# Designing a minibinder against coproheme decarboxylase

The target is bacterial coproheme decarboxylase: MVEQFTCHFALKYTARWNELSDQEKKVAINEVVLLFKKYEGKVGLRGSYVSQAFQAHTDILLWMYADRFEDIQDLQLEIRRSPLGKSVDTPHAFTGMTKSFEFSEHPTSFQMGIPPRDYLCFYPFVRTPEYYLLPKWERGALLKDHGQIGHEFVPGILTNGVHAFGLGDYEWLLSFETDDLGLLVDCVRKLRESKSRLYMQNETPFIVGRLFDLEEALSQF

The starting minibinder is: SEAMRRILARMGYSDAQISFMLGLLQEALRRANDEPTEDTDFSQFDDLDELAAAFGDNDENLERFLKMYFGKLGGKTPAEAQRLLEEYAREN

All structures and binding outcomes here are computed predictions, and none comes from an assay.

## Helices 3 and 4 and the preceding loop

Step 1. If we introduce F55V into the binder, we see much looser predicted binding. In the starting design, F55 sits in helix 3 and rests against the target's M112, G113 and I114. With valine there, no reliable complex emerges. Valine is also hydrophobic, but it is probably too short to cover the surface that the ring spans. The starting design remains the current lead.

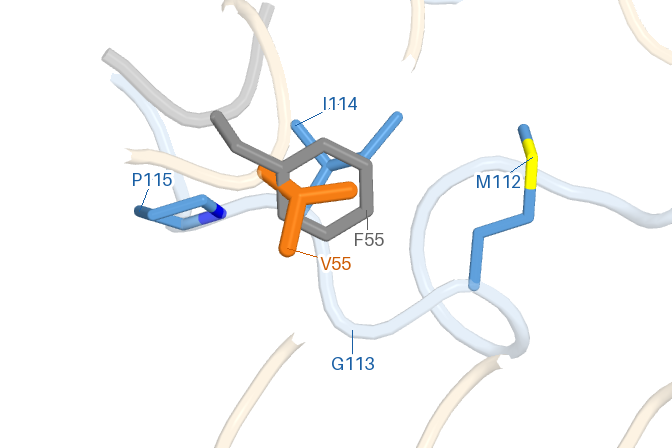
F55V, with the old side chain in gray, the new one in orange and target residues M112, G113, I114 and P115 in blue. Throughout, dashed lines are the polar contacts of just the one model drawn; a bond that most other predictions lack is treated as absent in the text.

Step 2. For the F65M variant, the predicted affinity holds steady. In helix 4, methionine touches the target's F101 and M112 just as phenylalanine does, while some contacts elsewhere come and go. A long, flexible nonpolar chain seems able to stand in for this ring. With no clear gain, the current lead keeps F65.

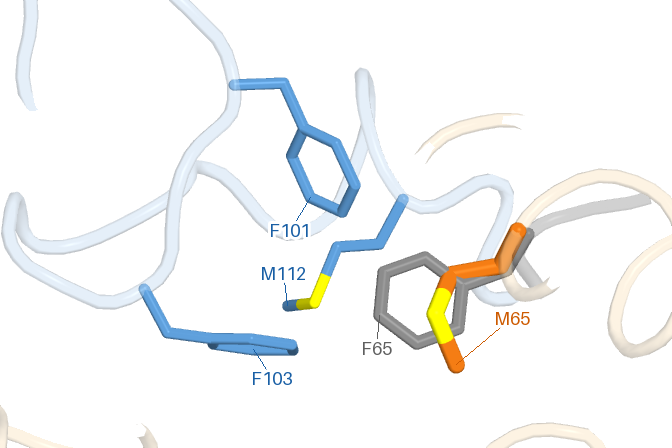
F65M beside target residues F101, F103 and M112.

Step 3. Upon F55A, the complex is predicted to form far less readily. Alanine leaves only a methyl group where the ring meets the target's M112 to I114, and the binder can no longer be placed with confidence. Alanine suits helices well, so lost packing is a likelier cause than a disrupted helix 3.

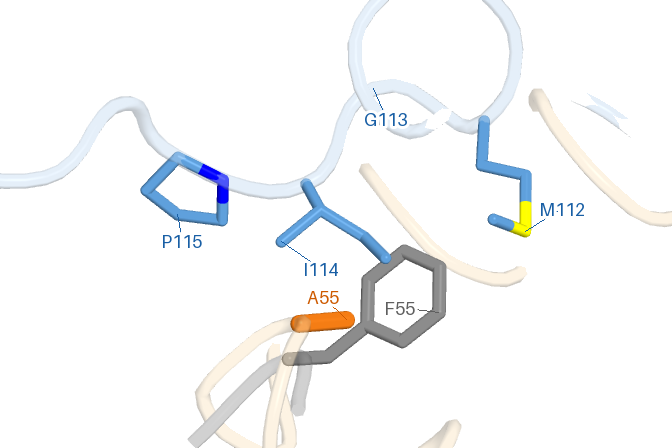
F55A facing the target segment from M112 to P115.

Step 4. As for D41F, the binder is expected to end up binding much worse. D41, in the loop between helices 2 and 3, lies against the target's T159 and L174. The variant has no dependable bound arrangement, so its contacts cannot be read. A bulky ring may not fit where the small, charged aspartate does, or it may reshape the loop. D41 stays.

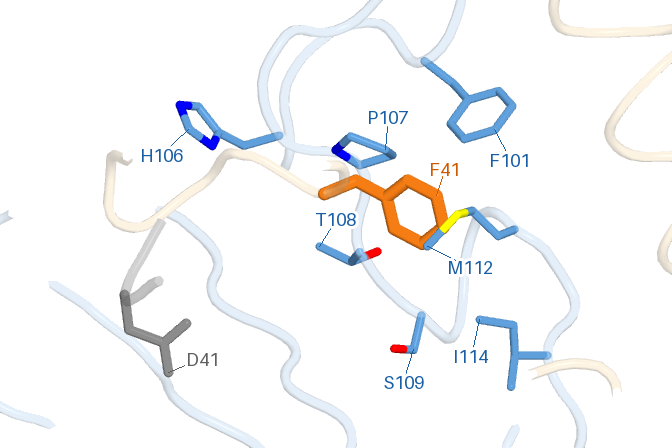
D41F laid onto the earlier design's pose, near target residues including H106, P107, T108 and S109.

Step 5. The summary for F55S is a large predicted setback. The ring's contacts with the target's M112, G113 and I114 again give way to an uncertain complex. Serine is both small and polar, which presumably makes it a poor partner for methionine and isoleucine. The starting design is still the current lead.

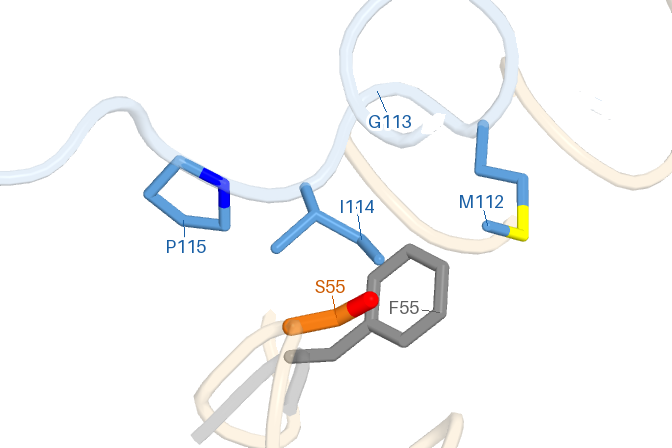
F55S next to target residues M112, G113, I114 and P115.

## The central loop and its flanking helices

Step 6. For binding to the target, F42N is predicted to be highly beneficial. In the loop, F42 leans on the target's G147, G150, V154, T159 and F176. With asparagine, the binder shifts. N42 lies against the target's P107 and T108, its side chain hydrogen-bonds to the backbone of H106 and G161, and its own backbone bonds to T159. Neighbouring loop residues rearrange their hydrogen bonds as well.

An amide can both donate and accept hydrogen bonds, which suits exposed backbone, although the gain may owe as much to the resettling of the whole loop. The F42N variant becomes the current lead.

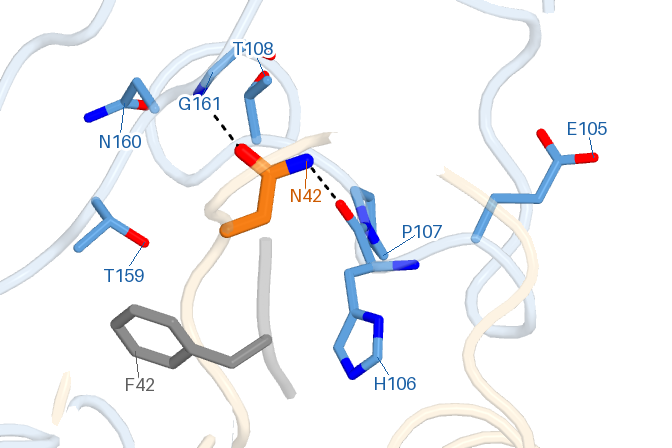
F42N, with the old binder laid onto the new pose, among target residues including H106, P107, T108, T159 and G161.

Step 7. If we introduce L25Y, we see looser binding in the prediction. L25, in helix 2, has no consistent contact with the target, whereas tyrosine hydrogen-bonds to the target's H106. The binder's A28 and L29 also gain contacts, but its A32 lets go of H106 and its N58 leaves the target's P115. The new bond apparently does not repay the cost of accommodating a larger side chain, and L25 is retained.

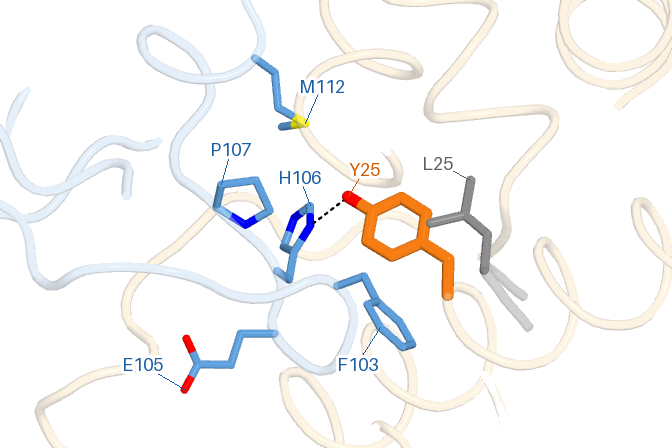
L25Y near target residues F103, E105, H106, P107 and M112.

Step 8. For the F55V variant, now built on F42N, the computed affinity declines sharply. In the current lead, F55 covers the target's M112, G113, I114 and P115, and valine once more yields no trustworthy placement. The rearranged loop does not appear to make the ring dispensable.

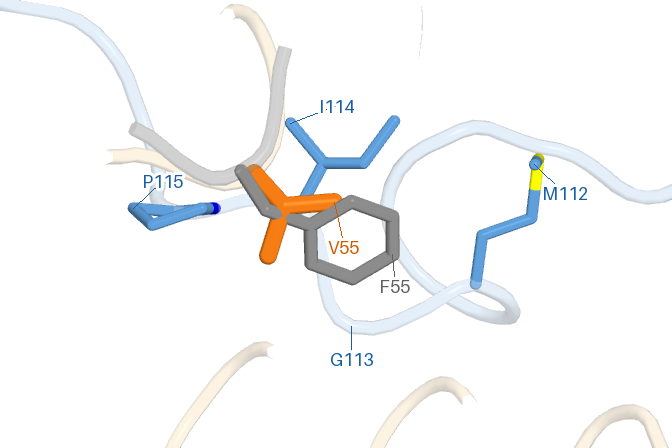
F55V alongside the target stretch from M112 to P115.

Step 9. Upon F55P, the modelled complex forms far less readily. The ring that spans the target's M112 to P115 is gone, and no convincing binding mode remains. Proline lacks a backbone NH and may also distort helix 3, but loss of the large side chain is what it shares with valine, alanine and serine. F55 stays.

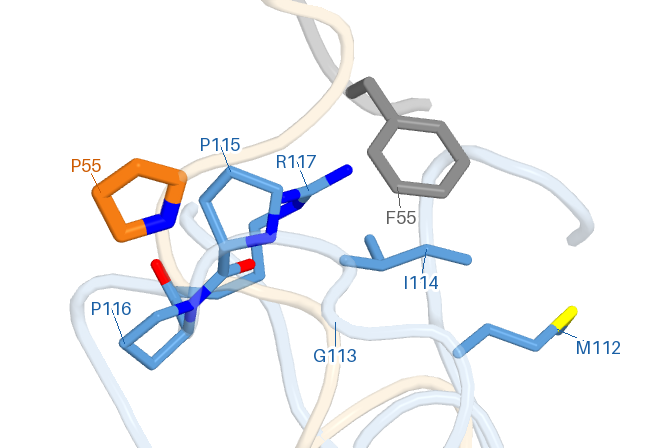
F55P laid onto the earlier design's pose, beside target residues M112 to R117.

Step 10. As for N33F, the binder ends up with better predicted binding. N33, in helix 2, only grazes the target's H151, while phenylalanine settles against it. A broad aromatic face is a good partner for a histidine ring, which plausibly explains the gain.

The loop adjusts too. The binder's Q44 and D46 give up hydrogen bonds to H151, and Q44 regains bonds to the target's S109 and the backbone of T159. The current lead now carries N33F/F42N.

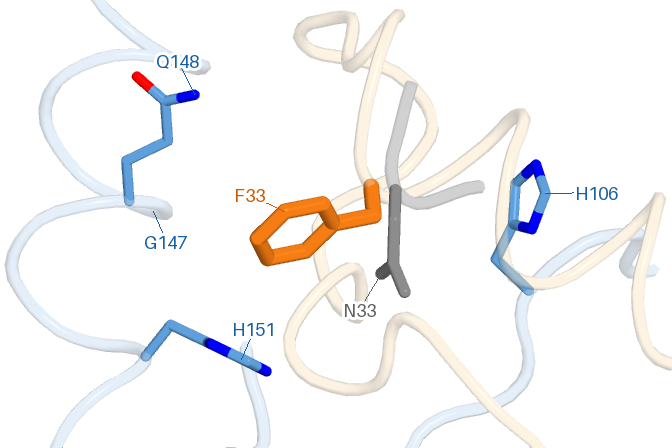
N33F with target residues H106, G147, Q148 and H151.

## The loops and helix 4

Step 11. In summary, N42L is a large predicted setback. In the current lead, N42 rests on the target's T108. Leucine touches H106 instead, the binder shifts, and its E38 loses a hydrogen bond to the target's Y131. Leucine is close to asparagine in size, so polarity or an effect on loop shape probably matters more than bulk. The replacement is dropped.

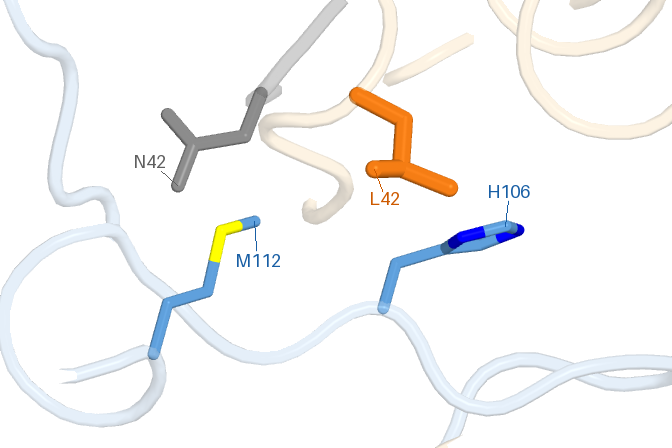
N42L, with the old binder laid onto the new pose, near target residues H106 and M112.

Step 12. For predicted binding, N61A is strongly detrimental. N61, in helix 4, hydrogen-bonds to the backbone of the target's G113. Alanine's side chain cannot do so and touches the target's P115 instead, while the binder's F55 loses contact with M112. The bond may help hold the binder in register along the segment that F55 covers. N61 is kept.

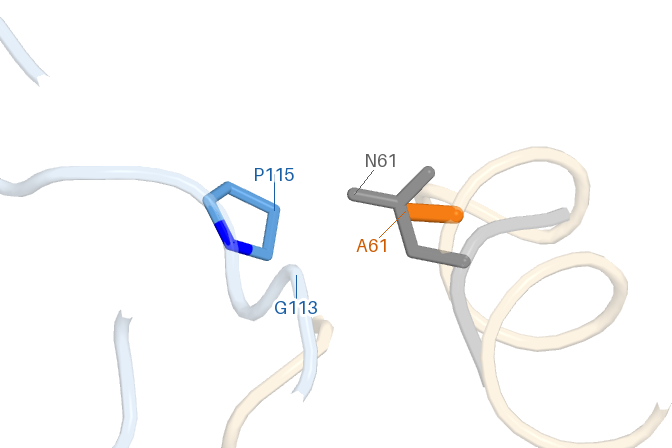
N61A beside target residues G113 and P115.

Step 13. If we introduce N42F, restoring the starting residue, we see looser modelled binding. Position 42 leaves the target's T108 and returns to G147, G150, T159 and F176, while the binder's E50 loses its hold on the target's H151. This agrees in direction with step 6: the ring makes broad contact, yet the interface as a whole seems better arranged with asparagine. The current lead is unchanged.

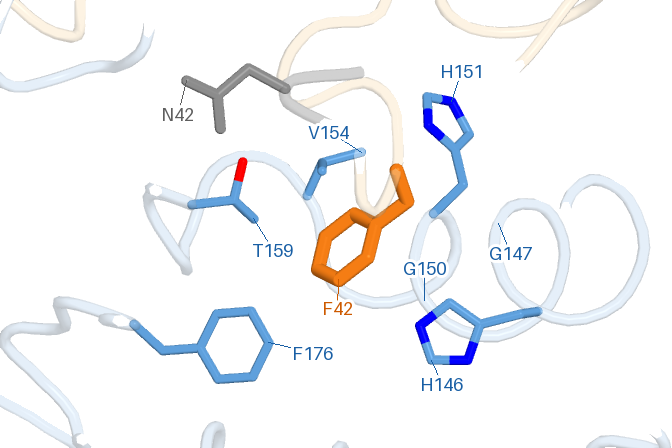
N42F, with the old binder laid onto the new pose, among target residues including G147, G150, T159 and F176.

Step 14. For the N58L variant, the predicted affinity declines steeply. In the loop between helices 3 and 4, both side chains touch the target's P115, so the local contact does not explain the result. The binder shifts, however, and its P36 and E38 lose contacts with the target's L143, K144 and Y131. Asparagine often supports turns that leucine adopts less easily, which could be its role here. N58 stays.

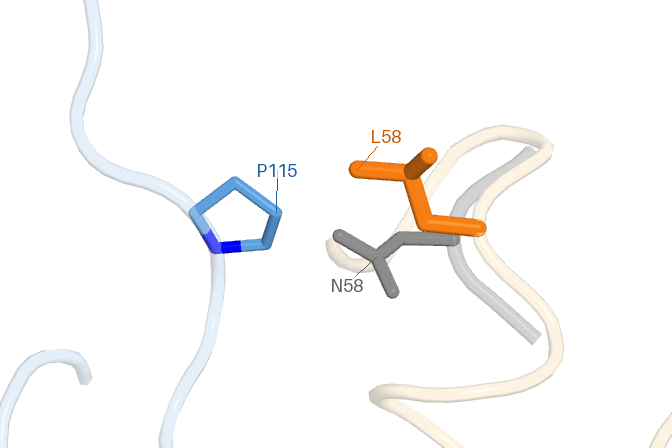
N58L, with the old binder laid onto the new pose, next to target residue P115.

Step 15. Upon G75I, the complex is expected to form more readily. Position 75 lies in the loop after helix 4, and neither residue makes lasting contact with the target, so the interface offers no explanation. Isoleucine might stiffen the loop or improve packing within the binder, but that is conjecture. The current lead becomes N33F/F42N/G75I.

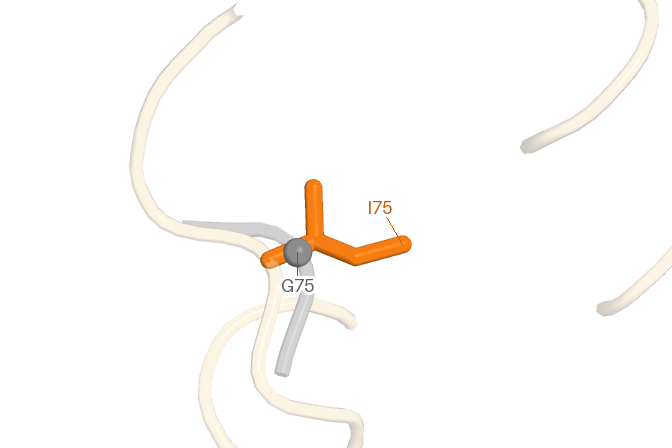
G75I, with no target residue close enough to be drawn.

Step 16. As for M68F, the binder is predicted to end up binding worse. M68, in helix 4, lies against the target's F101. Phenylalanine keeps that contact and also reaches E102. A rigid ring may fit less comfortably than flexible methionine, particularly beside a charged glutamate, though no lost contact points to a cause. M68 is retained.

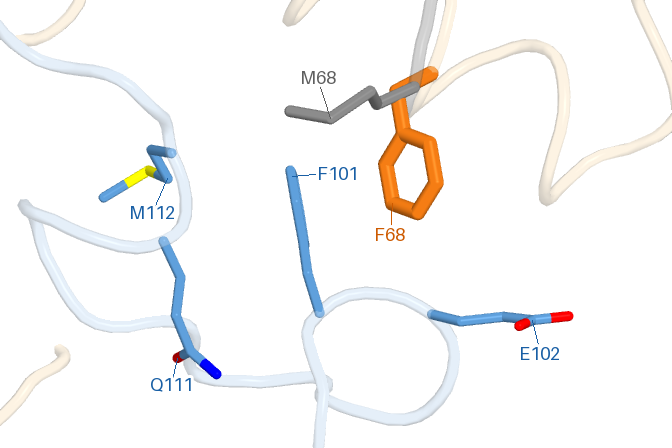
M68F near target residues F101, E102, Q111 and M112.

Step 17. The summary for Q44D is a predicted setback. In the central loop, Q44 hydrogen-bonds to the target's S109 and T159, and aspartate keeps both partners. Nearby, however, the binder's N42 loses its contact with the target's T108 and its bond to the backbone of G161. The shorter, charged side chain may preserve its own bonds only by pulling the loop out of place. Q44 stays.

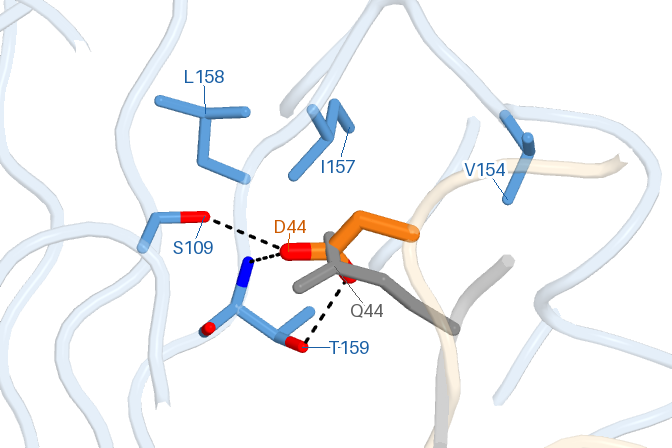
Q44D among target residues S109, V154, I157, L158 and T159.

## The whole interface

The best design carries N33F/F42N/G75I. It is predicted to bind far better than the starting design, and its interface is modelled with confidence.

Its sequence is: SEAMRRILARMGYSDAQISFMLGLLQEALRRAFDEPTEDTDNSQFDDLDELAAAFGDNDENLERFLKMYFGKLGIKTPAEAQRLLEEYAREN

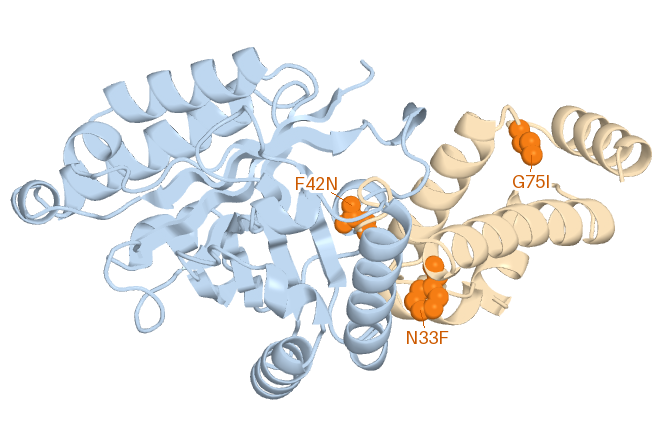
The final complex, with the target in pale blue, the binder in pale orange and the side chains that differ from the start as orange spheres.

Along the target's M112 to P115, the predictions favor a large aromatic side chain at binder position 55, supported by asparagine at 58 and by another at 61 that bonds to the backbone of G113. Against the target's F101, they favor methionine over phenylalanine at binder position 68, while 65 accepts either.

In the binder's central loop, they favor polar residues: aspartate at 41, asparagine at 42 beside the target's T108 and G161, and glutamine at 44 reaching S109 and T159. They also favor a ring at binder position 33 against the target's H151, and isoleucine at 75, away from the interface.

The replacements to avoid, by these predictions, are smaller residues at 55, alanine at 61, bulky nonpolar residues at 41, 42 or 58, aspartate at 44 and tyrosine at 25. Several of these add or preserve a local contact while others disappear, so each replacement is best judged across the whole interface.